# Side-chain replacements in a nanobody against a Roadblock/LAMTOR2 domain

The target was a Roadblock/LAMTOR2 domain-containing protein from an unclassified Chloroflexota bacterium, and the sequence used may represent just one domain.

Target sequence: MKEVQRIIRELGASEGFSTVVLTDASGLPMATSEDFEAAQALAAIVAEVLRVAQRAGERLDMTDLTEIMLLSQDAQRGVLYRQFQAGERHLVLAMVIQPNHAYWQATSQIIQQIQQLLWK

The binder was a 117-residue nanobody (VHH), numbered here sequentially rather than by an antibody convention.

Starting sequence: EVQLVESGGGLVQPGGSLRLSCAASGGTDDIYSMGWFRQAPGKEREFVAAILWDEGLTAYADSVKGRFTISADNSKNTAYLQMNSLKPEDTAVYYCAKASLDSPDDWGQGTLVTVSS

Here is the predicted structure of the unmutated complex.
């Protein structure tokens, strides 16, 4: 939907963010920032990221893992995966962030907006 | 209930071409995007190509850029994957997927593509 696409593109243009993609659990993109090729690179590993999160949760008795952060060797770049439910949909928000920039509140507000738009 | 049906797989010699089709039926929701993934024996499923339904933007795995083209016919709810200059390493089961407002993760049954002499 155009509204979800607008929301994702606005986040990608926000300070501290760059490439942003919303996917389903398989990693198929539903909305992306304007750099679609880079956004698809993030989306391509969603299923693997979710499998790792599930395995880690089972072994560590943590059933509600919602975020996974990947950091480059020099910590100049972070890639954040946040999974969430919107109605009956299992969705993933993936993004490139600056690791020391405040991201949690902004991404949580975006997730709430998406949940309201996709609520069925 | 939405169903995805892949077709167009087969056996082809290196350098040959195939066109895969994926038709989505049974649903009433809007499609956000469609894409193709593939899985060779003993390997993990990997991304091949995706197209954003309304905007027509496309993306490809590096291994297929320049050889494969994804397209869509929105009036038929169908995505196509034109595969040219096929190589033995393209041998895999190809799966279609779609993202929509309906139920989660829809995969087709897969269509086998074999590239060998």
């Amino acid at each position: 939907m155009k509204e979800v696409q607008r929301i994702i593109r606005e986040l990608g243009a926000s300070e501290g963010f760059s490439t942003v993609v919303l996917t389903d659990a398989s990693g198929l993109p539903m909305a992306t920032s304007e750099d679609f090729e880079a956004a698809q690179a993030l989306a391509a590993i969603v299923a693997e990221v979710l499998r790792v999160a599930q395995r880690a949760g089972e072994r560590l008795d943590m059933t509600d893992l919602t975020e996974i952060m990947l950091l480059s060797q020099d910590a100049q770049r972070g890639v954040l995966y946040r999974q969430f439910q919107a109605g009956e949909r299992h969705l993933v928000l993936a993004m490139v962030i600056q690791p020391n920039h405040a991201y949690w509140q902004a991404t949580s507000q975006i997730i709430q907006q998406i949940q309201q738009l996709l609520w069925k | 209930e939405v169903q995805l049906v892949e077709s167009g797989g087969g056996l082809v010699q290196p350098g040959g071409s195939l066109r895969l089709s994926c038709a989505a039926s049974g649903g009433t929701d809007d499609i956000y995007s469609m894409g193709w993934f593939r899985q060779a024996p003993g390997k993990e499923r990997e991304f091949v190509a995706a197209i954003l339904w309304d905007e027509g933007l496309t993306a490809y795995a590096d291994s297929v850029k320049g050889r494969f083209t994804i397209s869509a016919d929105n009036s038929k709810n169908t995505a196509y994957l034109q595969m040219n200059s096929l190589k033995p390493e393209d041998t895999a089961v190809y799966y279609c997927a779609k993202a929509s407002l309906d139920s989660p993760d829809d995969w087709g049954q897969g269509t086998l593509v074999t590239v060998s002499s």

The site on the target included a loop carrying Leu28 and Pro29, strand residues Asp24, Met30 and Arg89, and a helix presenting Phe36 and Gln40. Both ends of the target chain also contributed. All structures and binding outcomes below were computed, not measured.

## 1. Ala50Val

Binder Ala50, in CDR2, rested against target Pro29. Valine was predicted to be beneficial, and this variant became the running best. Val50 kept Pro29 and reached target Leu28 and Gln40, its extra methyl groups probably filling space that alanine had left empty.

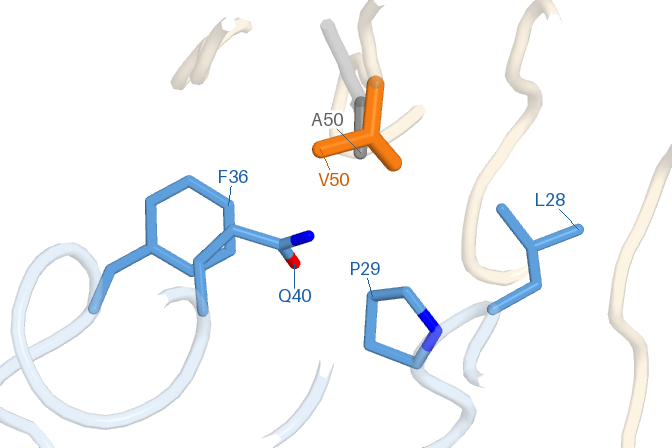
Ala50Val near target Leu28, Pro29, Phe36 and Gln40, with the old side chain gray, the new one orange and target residues blue. These views use one predicted model apiece and draw its polar contacts as dashes; only those that persist from model to model count as bonds in the text.

## 2. Ser103Ala

Binder Ser103, in CDR3, hydrogen-bonded through its backbone to target Arg89. The replacement was predicted to be neutral and was not kept. Alanine made the same backbone bond, suggesting that the hydroxyl contributed little.

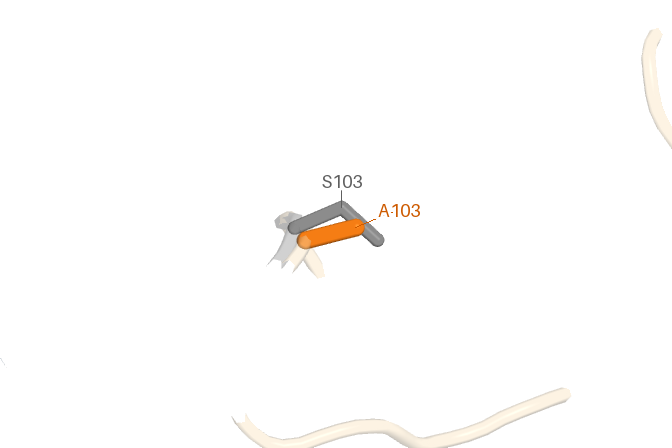
Ser103Ala, with no target residue near enough to draw.

## 3. Ser33Trp + Leu57Ala + Ala99Val

Binder Ser33, in CDR1, touched target Pro29 and hydrogen-bonded to its backbone. Leu57 (CDR2) lay against target Phe36, and Ala99 (CDR3) against target Leu28. The variant ranked far worse and was dropped. No reliable complex emerged; tryptophan may have been too bulky for the serine's place, but the three effects could not be separated.

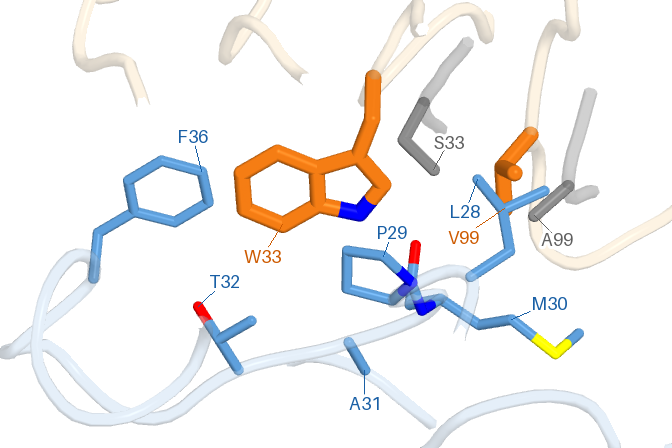
Ser33Trp and Ala99Val near target Leu28, Pro29, Met30 and Phe36.

## 4. Ser33Tyr

Here binder Ser33, the hydrogen-bond partner of target Pro29, was replaced alone. Tyrosine was predicted to be strongly deleterious and was rejected. Its ring met target Pro29 and Phe36, but the hydrogen bond disappeared and binder Val50 lost Pro29. Added surface apparently could not substitute for a short, well-placed hydroxyl.

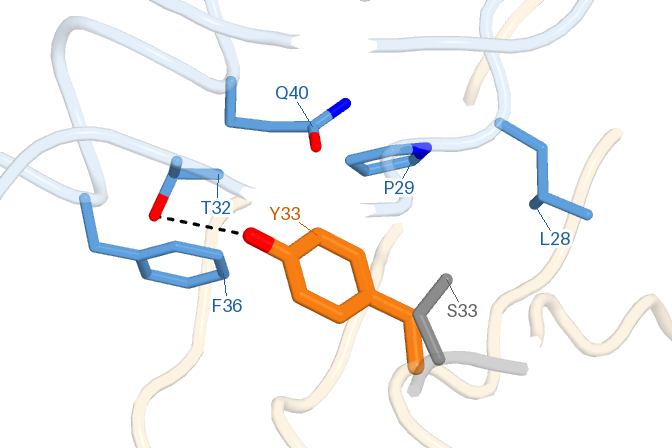
Ser33Tyr near target Pro29, Phe36 and Gln40.

## 5. Tyr32Leu + Ser100Tyr + Leu101Tyr

Binder Tyr32, in CDR1, covered target Gln5, Pro29, Met30 and Ala31 and hydrogen-bonded to Thr32. In CDR3, Ser100 and Leu101 made backbone bonds to target Arg89, and Leu101 also touched Met1, Val4 and Met30.

The combination ranked worse and was set aside. The Arg89 bonds survived, and Tyr101 added target Leu118 and a hydrogen bond to the Met1 backbone. Leu32, however, retained only target Met30, so losing the broad ring may have outweighed those gains.

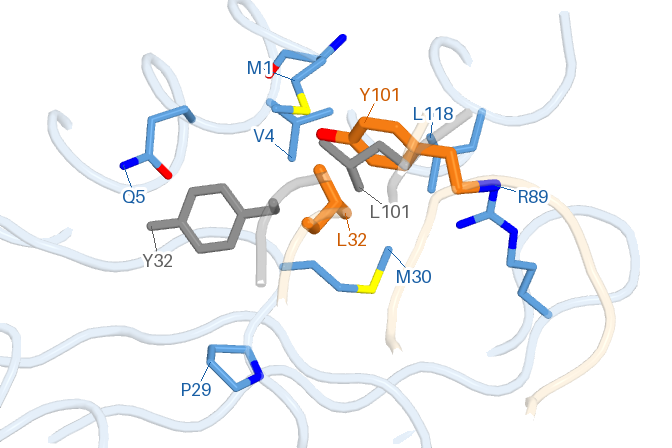
Leu101Tyr and Tyr32Leu near target Met1, Val4, Met30 and Leu118.

## 6. Ser33Glu + Leu52Val

Binder Ser33 bonded to the target Pro29 backbone, while Leu52, in CDR2, leaned on target Phe36. This pair ranked far worse, gave no dependable pose and was discarded. A presumably charged glutamate cannot donate a hydrogen bond to a backbone carbonyl, and valine has less reach than leucine; either could have mattered.

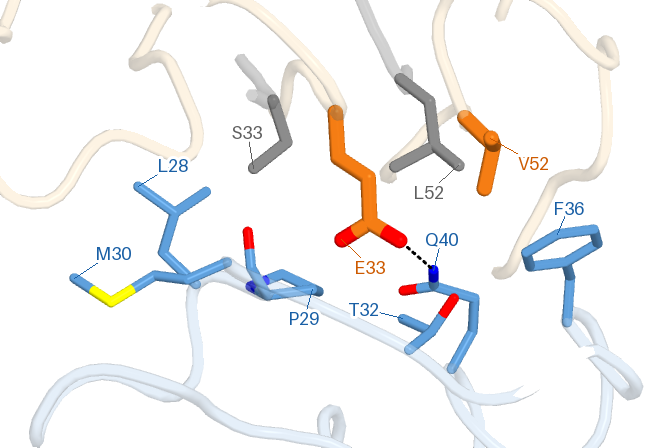
Ser33Glu and Leu52Val near target Pro29, Met30 and Phe36.

## 7. Leu52Tyr + Asp105Asn

Binder Leu52 touched target Phe36. Asp105, in CDR3, formed a salt bridge with target Arg89 but sat against the like-charged Asp24. Together the replacements were predicted to be beneficial, giving a new running best.

Tyr52 contacted target Pro29 and Phe36 and hydrogen-bonded to Gln40, while Asn105 hydrogen-bonded to both Asp24 and Arg89. The neutral amide plausibly relieved repulsion, although either replacement could have supplied the gain.

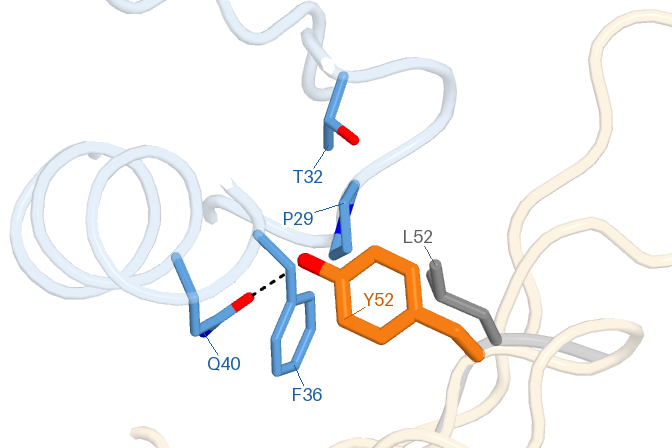
Leu52Tyr near target Pro29, Thr32, Phe36 and Gln40.

## 8. Val50Ala + Asn105Asp

Binder Val50 contacted target Pro29 and Gln40, and Asn105 bridged target Asp24 and Arg89. Restoring the starting residues ranked far worse, so the running best stood. Ala50 only grazed target Leu28, and Asp105 again faced Asp24, now without the Arg89 salt bridge. Poorer packing and renewed repulsion probably both contributed.

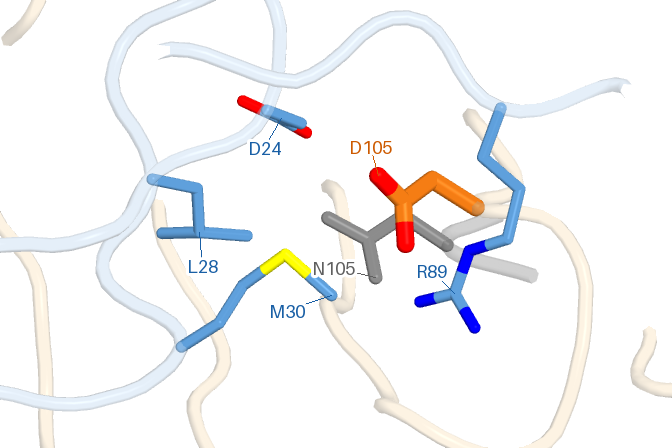
Asn105Asp near target Asp24, Leu28, Met30 and Arg89.

## 9. Tyr52Leu + Ala99Ile + Ser103Ala

Binder Tyr52 contacted target Pro29, Phe36 and Gln40, Ala99 touched target Leu28, and Ser103 made its backbone bond to target Arg89. The variant ranked better, and all three replacements were carried forward.

The binder shifted on the target. Ile99 spanned target Asp24, Leu28 and Met30, Leu52 lay across Pro29, Met30, Thr32 and Phe36, and Ala103 had no persistent contact. Binder Tyr32 left the stretch around target Pro29, but target Lys2 gained a salt bridge from binder Asp30 and a backbone bond from Ile31. Fuller hydrophobic packing was a plausible cause, though no single replacement could be credited.

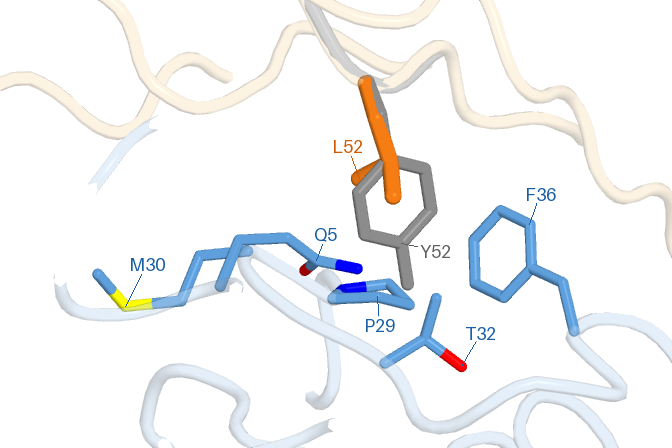
Tyr52Leu near target Pro29, Met30, Thr32 and Phe36, with the old binder laid onto the new pose.

## 10. Gly35Asp + Leu52Tyr + Leu101Phe

Binder Gly35, in CDR1, brushed target Leu28, and Leu52 covered the patch around target Met30 and Phe36. Leu101 touched target Leu118 and bonded through its backbone to Arg89. The set was predicted to be strongly deleterious and was not adopted. With no credible pose, the cause remained uncertain. Tyr52 had been accommodated earlier, and a new charge beside the greasy Leu28 was one suspect.

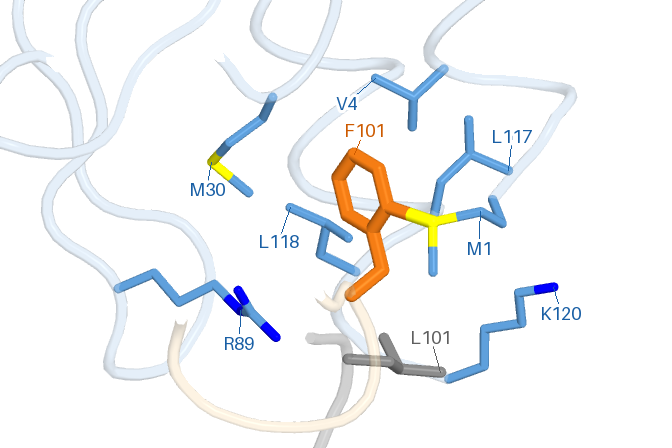
Leu101Phe near target Met1, Val4, Arg89 and Leu118.

## 11. Leu52Ile

Binder Leu52 lay across target Pro29, Met30, Thr32 and Phe36. Its isomer ranked far worse, so leucine stayed. Ile52 kept only Phe36, and binder Asp30 lost target Lys2. Branching next to the backbone probably gave the wrong shape for this patch, consistent with the earlier variant containing Val52.

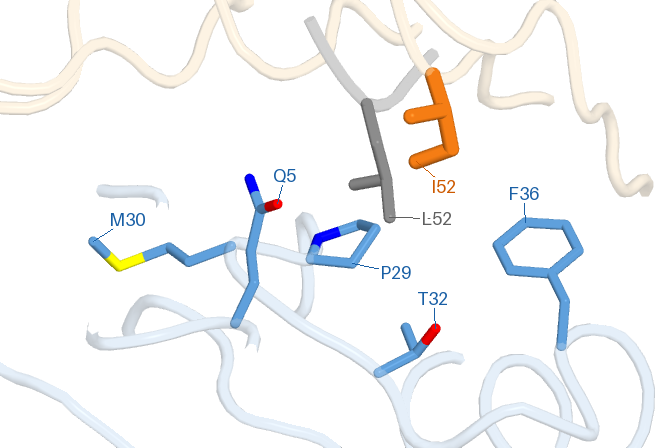
Leu52Ile near target Pro29, Met30, Thr32 and Phe36.

## 12. Val50Trp

Binder Val50 sat among target Leu28, Pro29 and Phe36. Tryptophan was predicted to be strongly deleterious and was not retained. It traded Phe36 for target Gln40, while binder Phe47 lost Gln40, Leu52 lost Met30 and Tyr32 lost Leu118. The indole seemed to overfill a space that alanine had underfilled.

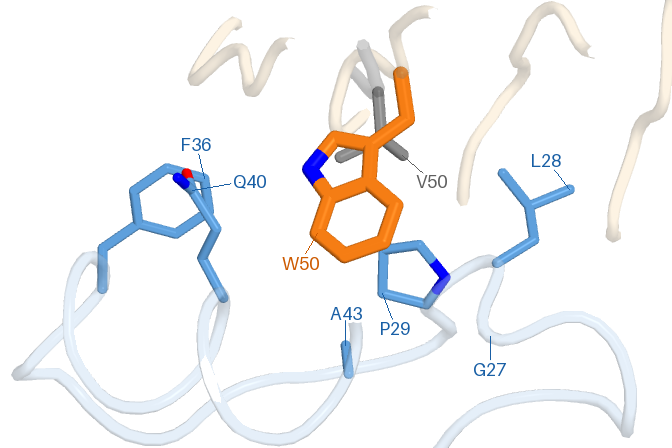
Val50Trp near target Leu28, Pro29, Phe36 and Gln40.

## 13. Thr58Asp + Ile99Phe

Binder Thr58, in CDR2, was only marginally in contact with target Phe36, whereas Ile99 packed against target Asp24, Leu28 and Met30. The pair ranked far worse, leaving the running best unchanged. Asp58 remained peripheral. Phe99 also reached target Thr23 and Leu91, but binder Asp30 and Ile31 lost target Lys2, suggesting that the ring was accommodated at the expense of CDR1.

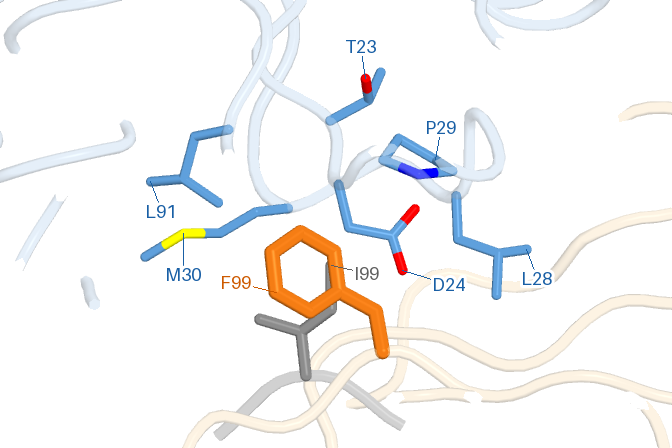
Ile99Phe near target Thr23, Asp24, Leu28, Met30 and Leu91.

## 14. Ser33Ala

Binder Ser33 still hydrogen-bonded to the target Pro29 backbone. Alanine ranked far worse, yielded no trustworthy pose and was rejected. Because this replacement removed only the hydroxyl, crowding was an unlikely explanation; the hydrogen bond itself appeared to anchor the binder.

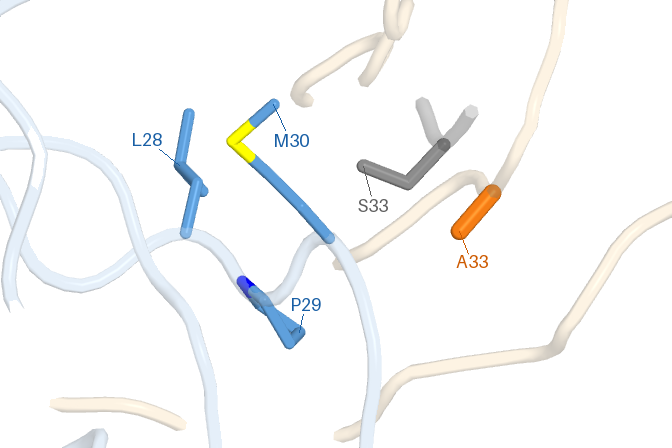
Ser33Ala near target Leu28, Pro29 and Met30.

## 15. Asp30Thr + Ile99Phe

Binder Asp30, in CDR1, paired with target Lys2, and Ile99 contacted target Asp24, Leu28 and Met30. The prediction was strongly deleterious, and neither replacement was kept. Phe99 again spread to target Thr23 and Leu91, while Thr30 made no lasting contact and binder Ile31 and Tyr32 lost Lys2. The missing charge may have hurt, but both Phe99 variants lost Lys2 contacts, casting suspicion on the ring.

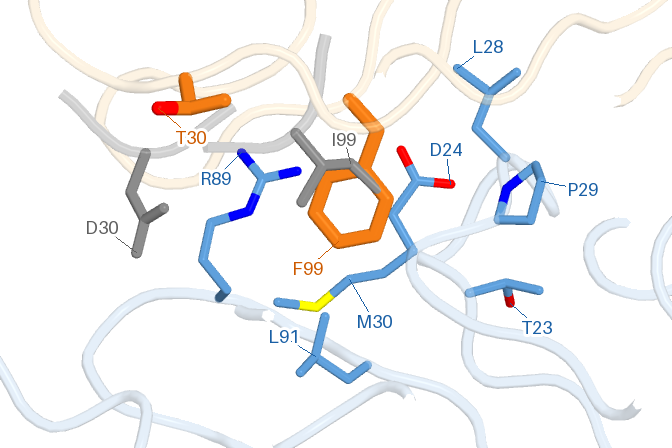
Ile99Phe and Asp30Thr near target Asp24, Leu28, Met30 and Leu91.

## 16. Ser100Phe

Binder Ser100 engaged target Arg89 through its backbone. Phenylalanine ranked far worse, and serine remained. Phe100 kept that bond without adding contacts of its own, while binder Asp30 and Ile31 lost target Lys2. The local contacts did not explain this, although bulk here may have disturbed the loops, as Tyr100 might also have done.

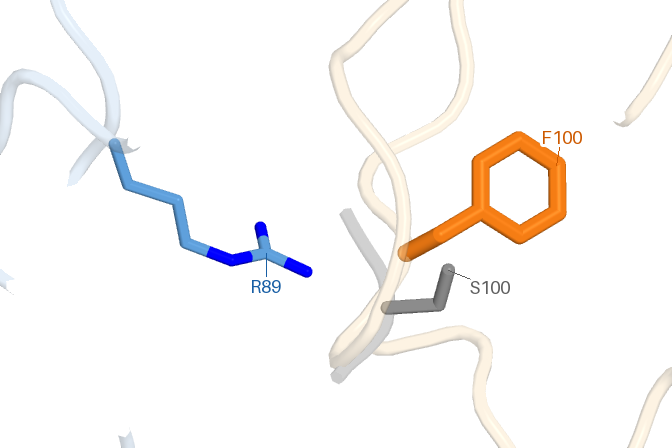
Ser100Phe near target Arg89.

## 17. Val50Ala + Leu57Ile + Ile99Arg

Binder Val50 touched target Leu28, Pro29 and Phe36, Leu57 rested on Phe36, and Ile99 covered Asp24, Leu28 and Met30. The combination was predicted to be strongly deleterious and was dropped. No convincing complex formed. Alanine had packed less well at binder position 50 before, and arginine would bring charge to a largely nonpolar patch near target Arg89, but individual effects were unresolved.

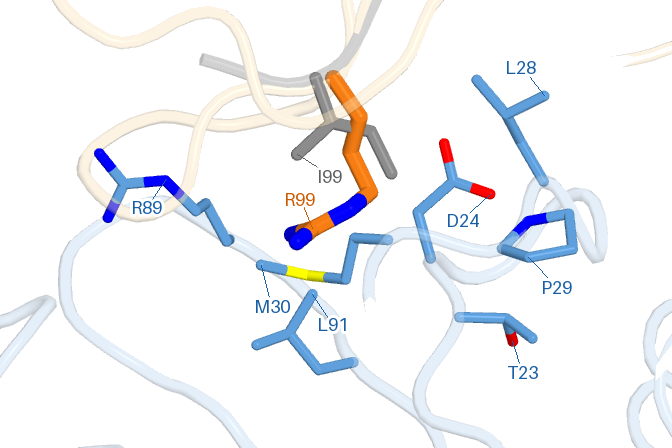
Ile99Arg near target Asp24, Leu28, Met30 and Arg89, with the variant laid onto the earlier design's pose.

## What the predictions favored

Variant 9 was the best overall. It ranked far better than the start, with a confidently predicted interface, and carried Ala50Val + Ala99Ile + Ser103Ala + Asp105Asn.

Final sequence: EVQLVESGGGLVQPGGSLRLSCAASGGTDDIYSMGWFRQAPGKEREFVAVILWDEGLTAYADSVKGRFTISADNSKNTAYLQMNSLKPEDTAVYYCAKISLDAPNDWGQGTLVTVSS

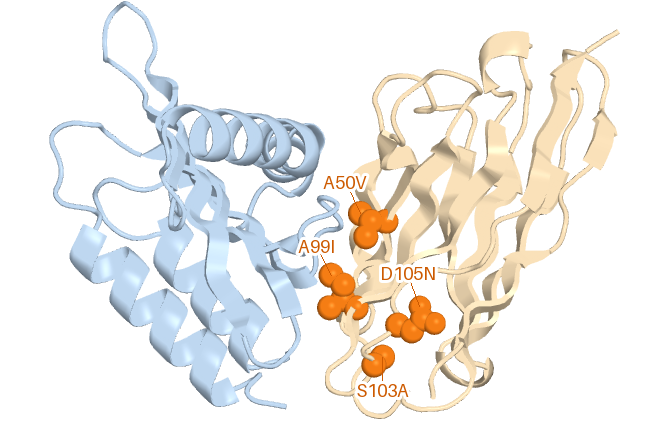
The whole final complex, with the target pale blue, the binder pale orange and side chains that differ from the start as orange spheres.

The predictions favored medium-sized aliphatic side chains around target Leu28, Pro29, Met30 and Phe36: binder Val50, Leu52 and Ile99, supported by Leu57. They also favored serine at binder position 33, bonded to the target Pro29 backbone. Neutral asparagine at binder position 105 appeared preferable near target Asp24, although it was never tested alone and was not among the final contacts.

Around this core, binder Tyr32 and Leu101 covered target Leu118, and the backbones of Ser100 and Leu101 held target Arg89. Binder Asp30 and Asp54 paired with target Lys2, Glu55 with Arg9, Glu44 with Arg51 and Lys65 with Glu37, though none of these salt bridges was tested in isolation.

The predictions argued against replacing binder Ser33, against isoleucine at position 52, and against large rings at 50, 100 and probably 99. They favored side chains that fitted the central hydrophobic patch while leaving CDR1 in contact with target Lys2.